Q: The target is a HIRAN domain-containing protein from Pseudomonadota: MNRRSFLSTLTALLGAGGASAATLSLGGQSNTEHRIELLRSPIAGFQYHDGETVWSQLRVADALQLIREADNVHDPRAVRVEWQGHILGYVPRLDNATISYLLDHQQNLQAYITALEESRNPWQRVTFTVHLAT

The starting binder is a nanobody, numbered sequentially rather than by an antibody scheme: QVQLQESGGGLVQAGGSLRLSCAASGSIYSILFMGWYRQAPGKQREFVAISSDTYNNAAGSVKGRFTISRDNAKNTVYLQMNSLEPEDTAVYYCNVVDGGKRYWGQGTQVTVSA

Folding the sequences together gives this model.
């Protein structure tokens, strides 16, 4: 459902990051760091990994680790999603080009769980966001 | 190092409204999320709502009735609870994620009478 729209948001926001004249709502964030939302996405492949084993321990706002799998033979842009060392799945293939590129260029990406649902549909179990921290 | 001060709980009749507040203070580094969980007697603590710089979200059971908002200048999160039902009776806990660390408030009781 959410796959395509948020990757294009990075390009527009980063290119328009001219907070100079516009003073966008990002400038309304009074804390010390600015964060640019890159992606809101379900975890792909949740049913094939450790998610059910740790399900009762997952909480909204938990941090996720994004692990680049450049040697993945099925997808050279693969980005694995982990929670406290447990594999939950992957950034969806349709959404991973920008994420993998930024990781390969050592940019500071932060990922967090934003929704958890009981569902027979694995695509509805965990939703997460990825932010570029500047 | 982060301290949380909740307020706004109490007793209200079904159909009524309450507004919860939670102010974060102390050694704040960078608040990522502020939100609310609740725990009814005999049940596990459950997610209610969360707010960040870029989005808000609420549990399906309270969507349309509960609204979360933040005042970043005061490091304060609010939960506006409308159309309260007896099933909303619980201790409501403020939850803050700052610098990757999760902090909990002591909780405030909300009781909704028929």
């Amino acid at each position: 459902m959410n796959r395509r729209s948020f990757l294009s948001t990075l390009t527009a926001l980063l290119g328009a990051g001219g907070a100079s004249a516009a003073t966008l709502s990002l400038g309304g964030q009074s804390n010390t760091e600015h964060r640019i939302e890159l992606l809101r996405s379900p975890i792909a492949g949740f049913q094939y990994h450790d998610g059910e084993t740790v399900w009762s321990q997952l909480r909204v706002a938990d941090a996720l680790q994004l692990i680049r799998e450049a040697d993945n033979v099925h997808d050279p842009r693969a980005v694995r999603v982990e929670w406290q060392g447990h594999i939950l799945g992957y950034v969806p293939r349709l959404d991973n080009a920008t994420i993998s590129y930024l990781l390969d260029h050592q940019q500071n990406l932060q990922a967090y769980i934003t929704a958890l649902e009981e569902s027979r549909n694995p695509w509805q179990r965990v939703t997460f966001t990825v932010h570029l921290a500047t | 190092q982060v301290q949380l001060q909740e307020s706004g709980g109490g007793l209200v009749q079904a159909g009524g409204s309450l507004r919860l507040s939670c102010a974060a203070s102390g050694s704040i580094y960078s608040i990522l999320f502020m939100g609310w969980y609740r725990q009814a007697p005999g049940k596990q603590r459950e997610f209610v709502a969360i707010s960040s710089d870029t989005y808000n979200n609420a549990a399906g059971s309270v969507k349309g009735r509960f609204t979360i908002s933040r005042d970043n200048a005061k490091n304060t999160v609010y939960l506006q609870m409308n159309s309260l039902e007896p099933e909303d009776t619980a201790v409501y806990y403020c939850n803050v994620v700052d610098g990757g660390k999760r902090y909990w408030g002591q909780g405030t009781q909300v009781t909704v009478s028929a």

Where do they meet?

A: At target strands bearing Arg35, Glu37, Arg40, Tyr112 and Thr114, and a target loop from Arg59 to Asp62. All structures and binding outcomes here are computed, not measured. Each trial edits the best binder so far, called the parent.

Q: The binder's CDR3 residue Arg102 salt-bridges target Asp62, hydrogen-bonds to the Val60 backbone and lies against the like-charged Arg59. Is Arg102His likely to gain or lose affinity?

A: Likely to lose it, and no reliable pose emerges. Histidine, shorter and mostly neutral, probably cannot replace the salt bridge.

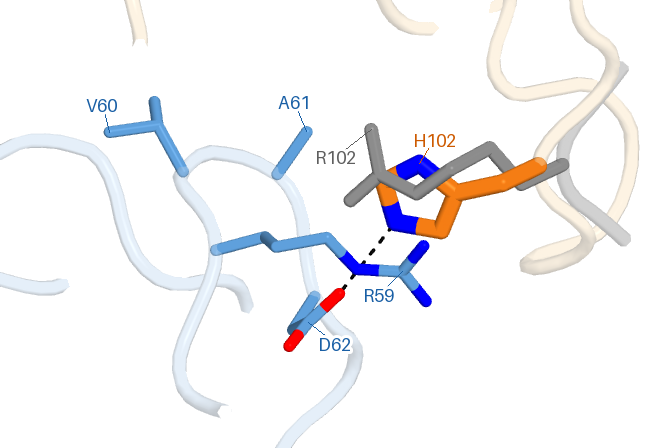
Arg102His beside target Arg59, Val60 and Asp62, with the old side chain gray, the new one orange and target residues blue. The close-ups each come from a single predicted structure, whose polar contacts are dashed; the text goes by what most predictions agree on, which may be fewer bonds.

Q: In CDR2, Tyr55 rests on target Arg40 and Thr114, while Asn57 grazes Thr114 and Ala115. Would Tyr55Phe with Asn57Val be preferred over the parent?

A: No, the parent is predicted to bind far better. The variant's placement is uncertain. Both edits remove polar groups, but their effects cannot be separated.

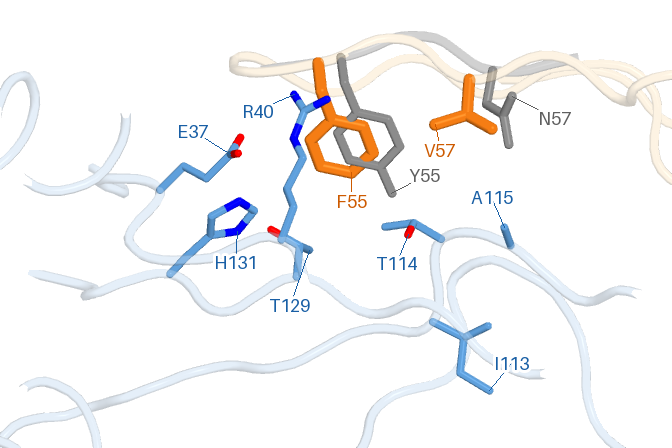
Tyr55Phe and Asn57Val near target Arg40, Thr114 and Ala115.

Q: Thr54 in CDR2 hydrogen-bonds to target Glu37 and, through a backbone bond, to Arg40. Does Thr54Ile reduce binding?

A: Yes, it reduces predicted binding. Isoleucine merely leans on target Glu37, apparently too little packing to repay the lost hydrogen bonds.

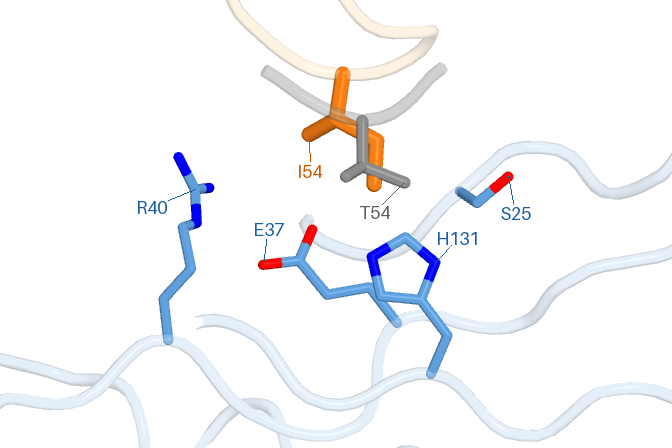
Thr54Ile near target Glu37 and Arg40.

Q: Phe33 in CDR1 sits against target Ala61 and Tyr112. Does Phe33Tyr favour binding or disfavour it?

A: The prediction strongly disfavours it and gives no trustworthy pose. The added hydroxyl may be crowded or lack a partner.

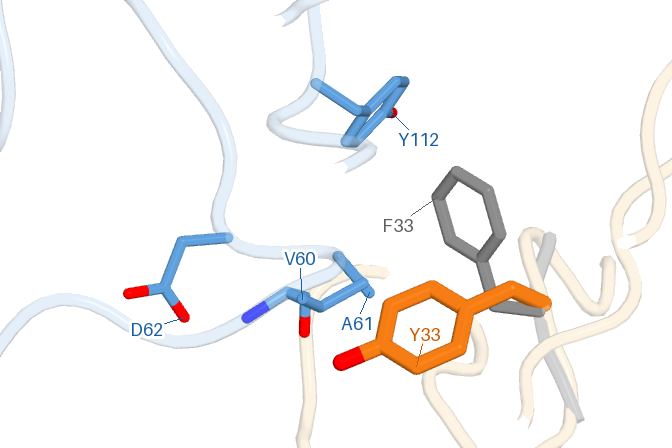
Phe33Tyr, overlaid on the parent's pose, near target Ala61 and Tyr112.

Q: Thr54 has its bonds to target Glu37 and Arg40, and Asn57 its light touch on Thr114 and Ala115. How is affinity likely to change with Thr54Phe plus Asn57Tyr?

A: It is predicted to rise, and this becomes the parent. The pose shifts. Phe54 spreads across target Arg35, Ile36, Glu37 and His131, keeping the backbone bond to Arg40, while Tyr57 meets Ala115. Broader packing plausibly helps, though neither edit can be credited alone.

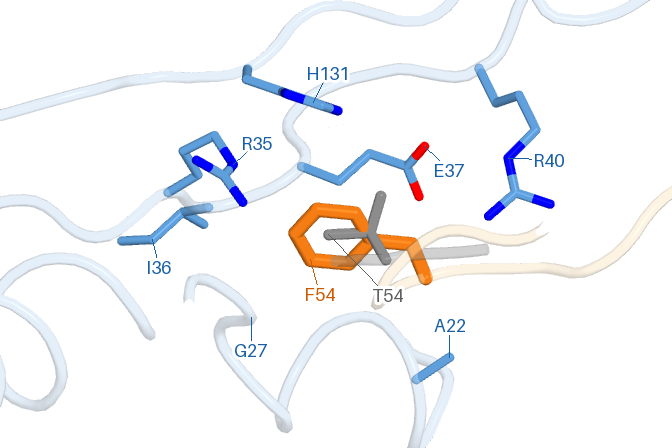
Thr54Phe among target Arg35, Ile36, Glu37, Arg40 and His131.

Q: Val97 in CDR3 only brushes target Ala61. Would Val97Leu be preferred?

A: No, the parent's predicted binding is far better, and the variant has no dependable pose. So faint a contact hardly explains this; perhaps there is no room for leucine.

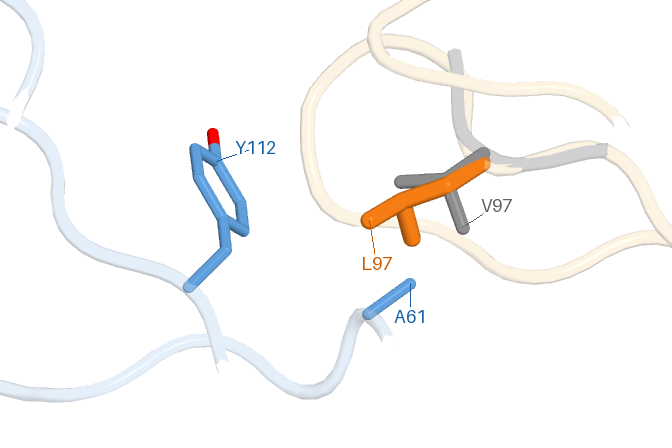
Val97Leu, overlaid on the parent's pose, near target Ala61 and Tyr112.

Q: Asp53 in CDR2 forms a salt bridge with target Arg35. Does Asp53Asn reduce binding?

A: Yes, in the prediction it does. Asn53 makes no lasting contact. The binder's Ile31 also loses its backbone bond to target Arg35, and Phe54 comes off Arg35 and Ile36. The charge seems to hold the arginine in place for its neighbours.

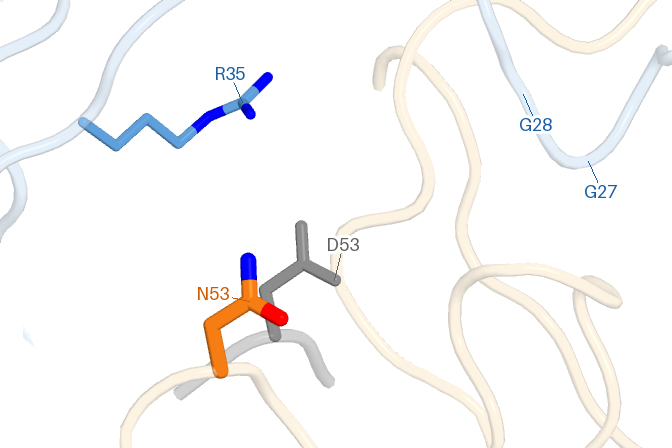
Asp53Asn near target Arg35.

Q: Leu32 in CDR1 lies against target Arg35 and Tyr112. Does Leu32Val favour binding or disfavour it?

A: It favours predicted binding and is carried forward. Val32 keeps only the contact with target Tyr112. Fewer contacts do not explain a gain, although a shorter side chain might leave Arg35 more room.

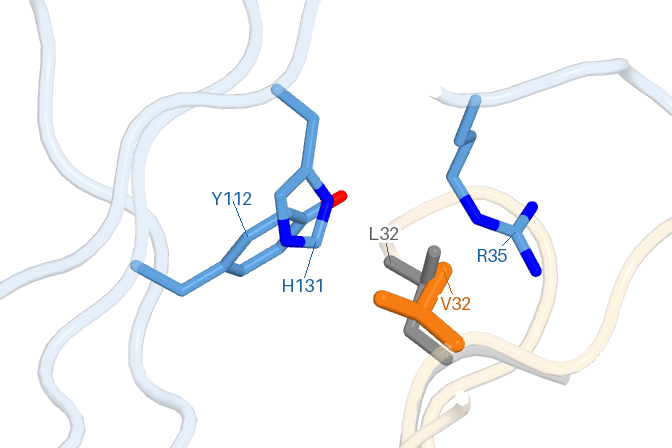
Leu32Val near target Arg35, Tyr112 and His131.

Q: Phe33 still rests on target Ala61 and Tyr112. Is Phe33Lys likely to gain or lose affinity?

A: Likely to lose a great deal, with no clear pose. Lysine gives up the ring and probably brings a charge into a nonpolar contact.

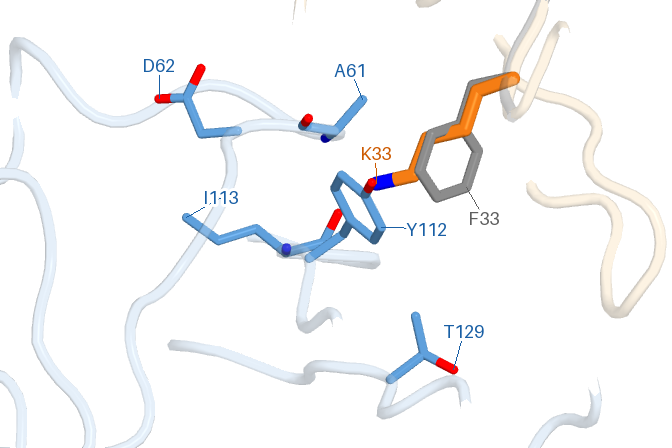
Phe33Lys, overlaid on the parent's pose, near target Ala61, Asp62 and Tyr112.

Q: Ile31 in CDR1 has its backbone bond to target Arg35. Arg102 engages target Val60, Ala61 and Asp62, close to Arg59. Would Ile31Asp with Arg102Asp be preferred?

A: No, the parent is expected to bind far better. The variant cannot be placed with confidence. Asp102 would trade a salt bridge for repulsion from target Asp62, but Asp31 may share the blame.

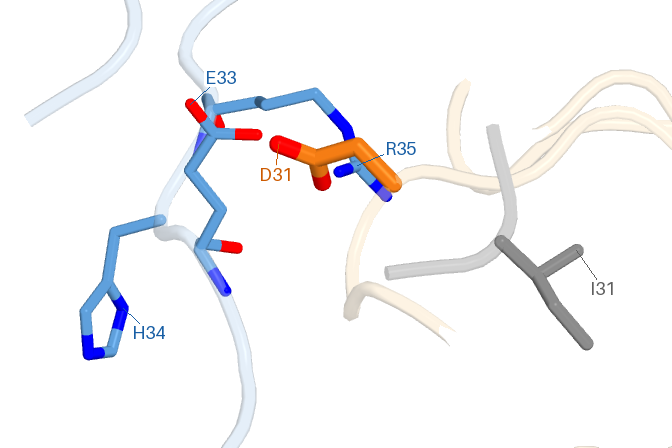
Ile31Asp, overlaid on the parent's pose, near target Glu33, His34 and Arg35.

Q: Asp53 pairs with target Arg35. Does Asp53Glu reduce binding?

A: No, predicted binding holds about level, and the parent stays. Glu53 keeps the salt bridge and also lies along the arginine. Taken with the asparagine result, this suggests that charge matters more than length.

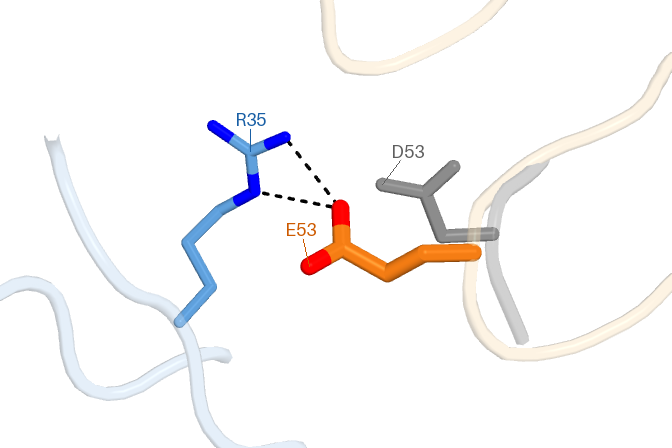
Asp53Glu beside target Arg35.

Q: Does Phe33Leu, replacing the ring against target Ala61 and Tyr112, favour binding or disfavour it?

A: It is computed to disfavour it heavily, leaving the pose unresolved. Leucine is hydrophobic too, so the ring's size and flatness probably matter.

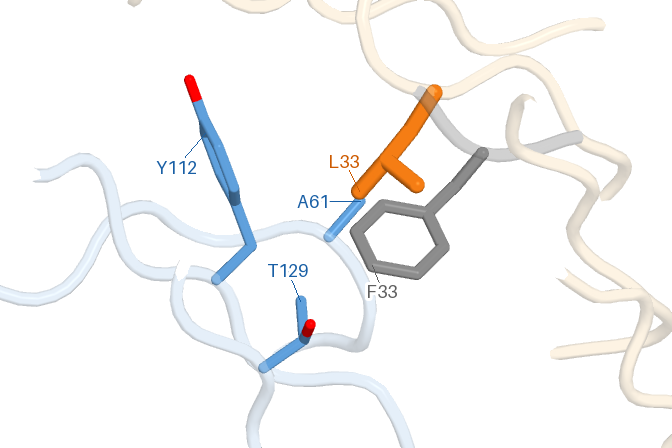
Phe33Leu, overlaid on the parent's pose, near target Ala61 and Tyr112.

Q: Tyr29 in CDR1 skims target Asn31, Thr32 and Glu33, while Phe54 covers target Arg35, Ile36, Glu37 and His131. What is likely for affinity with Tyr29Glu plus Phe54Ile?

A: A large predicted loss, with no credible pose. Isoleucine may cover too little surface, or Glu29 may repel target Glu33; the trial cannot tell which.

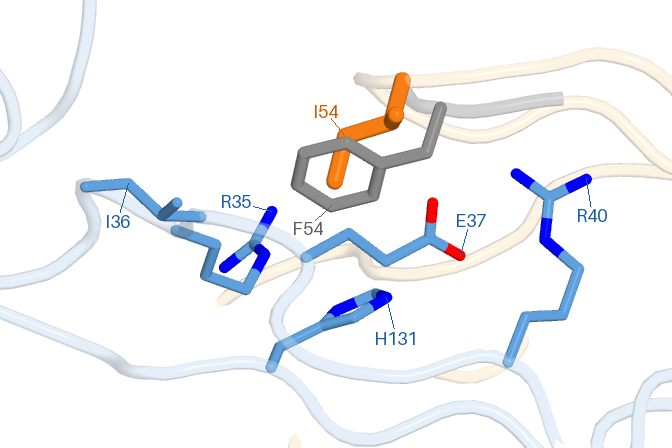
Phe54Ile near target Arg35, Ile36, Glu37 and His131.

Q: Tyr55 lies on target Arg40 and Thr114. Would Tyr55His be preferred?

A: Yes, it is predicted to bind far better and becomes the parent. His55 both presses against and hydrogen-bonds to target Glu37 and Arg40. The binder's Tyr57 moves from target Ala115 to Thr114, and its Ile50 leaves target Ala61. A compact ring that can donate and accept hydrogen bonds seems well matched to this oppositely charged pair.

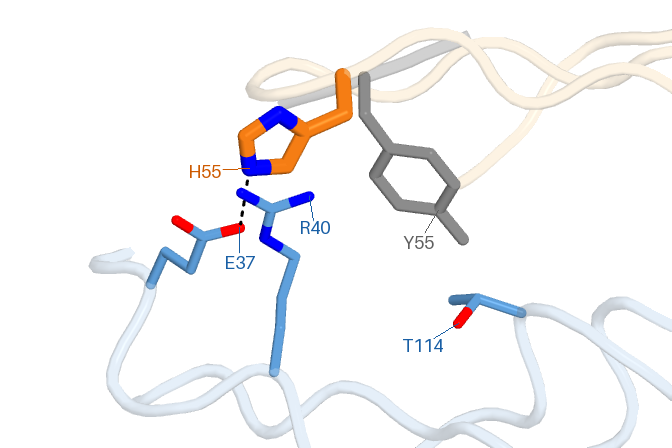
Tyr55His near target Glu37, Arg40 and Thr114.

Q: Tyr29 just reaches target Asn31, Thr32 and Glu33, and Tyr57 now rests on target Thr114. Does Tyr29Phe with Tyr57Trp reduce binding?

A: Yes, modelled binding falls. Phe29 still grazes target Thr32 and Glu33, and Trp57 stays on Thr114. Such similar contacts leave the loss unexplained, and either edit could be responsible.

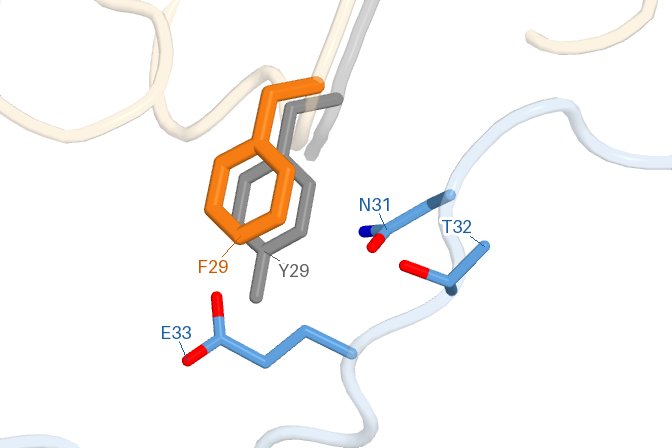
Tyr29Phe near target Asn31, Thr32 and Glu33.

Q: In this parent, Phe33 again contacts target Ala61 and Tyr112. Does Phe33Leu favour or disfavour binding now that His55 is present?

A: The prediction again strongly disfavours it, with no settled pose. The hydrogen bonds of His55 apparently cannot make up for the missing ring.

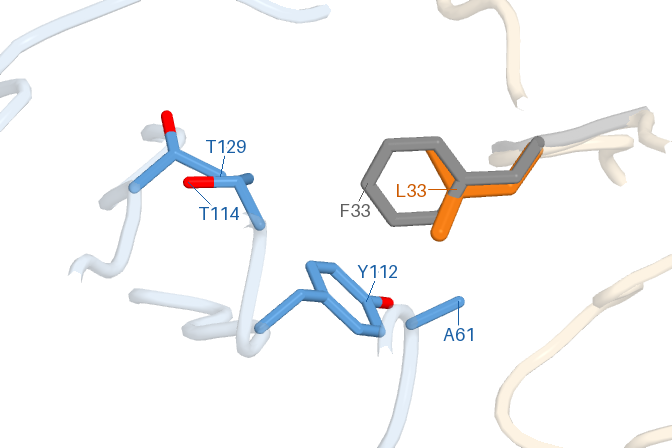
Phe33Leu, overlaid on the parent's pose, near target Ala61, Tyr112 and Thr114.

Q: Is Phe33Met, at that same contact with target Ala61 and Tyr112, likely to gain or lose affinity?

A: Likely to lose much of it. Yet Met33 touches both residues, and the binder's Ile50 regains target Ala61. The contacts alone do not account for the drop; a flexible chain may fill the space less well than a rigid ring.

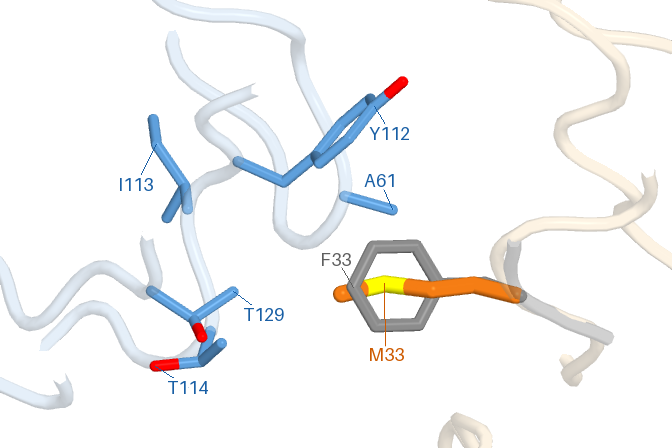
Phe33Met near target Ala61, Tyr112 and Thr114.

Q: Which design is best overall?

A: The one carrying Leu32Val, Thr54Phe, Tyr55His and Asn57Tyr. It is predicted to bind far better than the start, with a confidently modelled interface.

Its sequence is: QVQLQESGGGLVQAGGSLRLSCAASGSIYSIVFMGWYRQAPGKQREFVAISSDFHNYAAGSVKGRFTISRDNAKNTVYLQMNSLEPEDTAVYYCNVVDGGKRYWGQGTQVTVSA

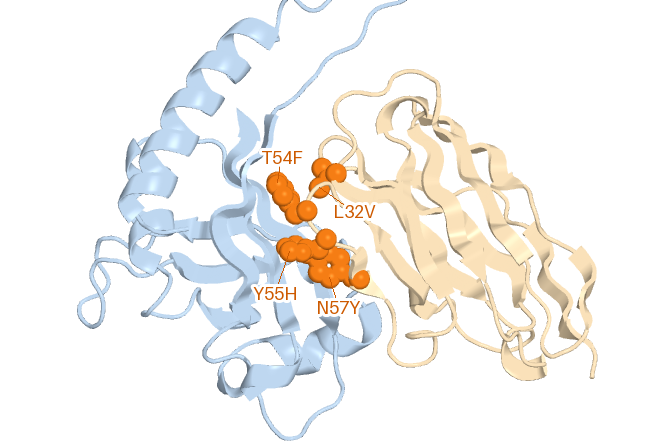
The final complex, with the target pale blue, the binder pale orange and side chains that differ from the start as orange spheres.

Q: What does this target want from a binder?

A: On the strands, the predictions favour an acid at binder position 53, aspartate or glutamate, for target Arg35, which the binder's Ser30 and Ile31 also hydrogen-bond. They favour histidine at 55 for target Glu37 and Arg40, and valine over leucine at 32, against target Tyr112. Phenylalanine at 54, spanning target Arg35 to Glu37 and His131, and tyrosine at 57, on target Thr114, are favoured as a pair.

Towards the loop, they favour phenylalanine at 33, against target Ala61 and Tyr112, and arginine at 102 for target Asp62. The binder's Tyr37, Phe47 and Ile50 also meet target Val60, though no trial tests them.

They argue against tyrosine, lysine, leucine or methionine at 33, removing the charge at 53 or 102, isoleucine at 54, and enlarging Val97 to leucine.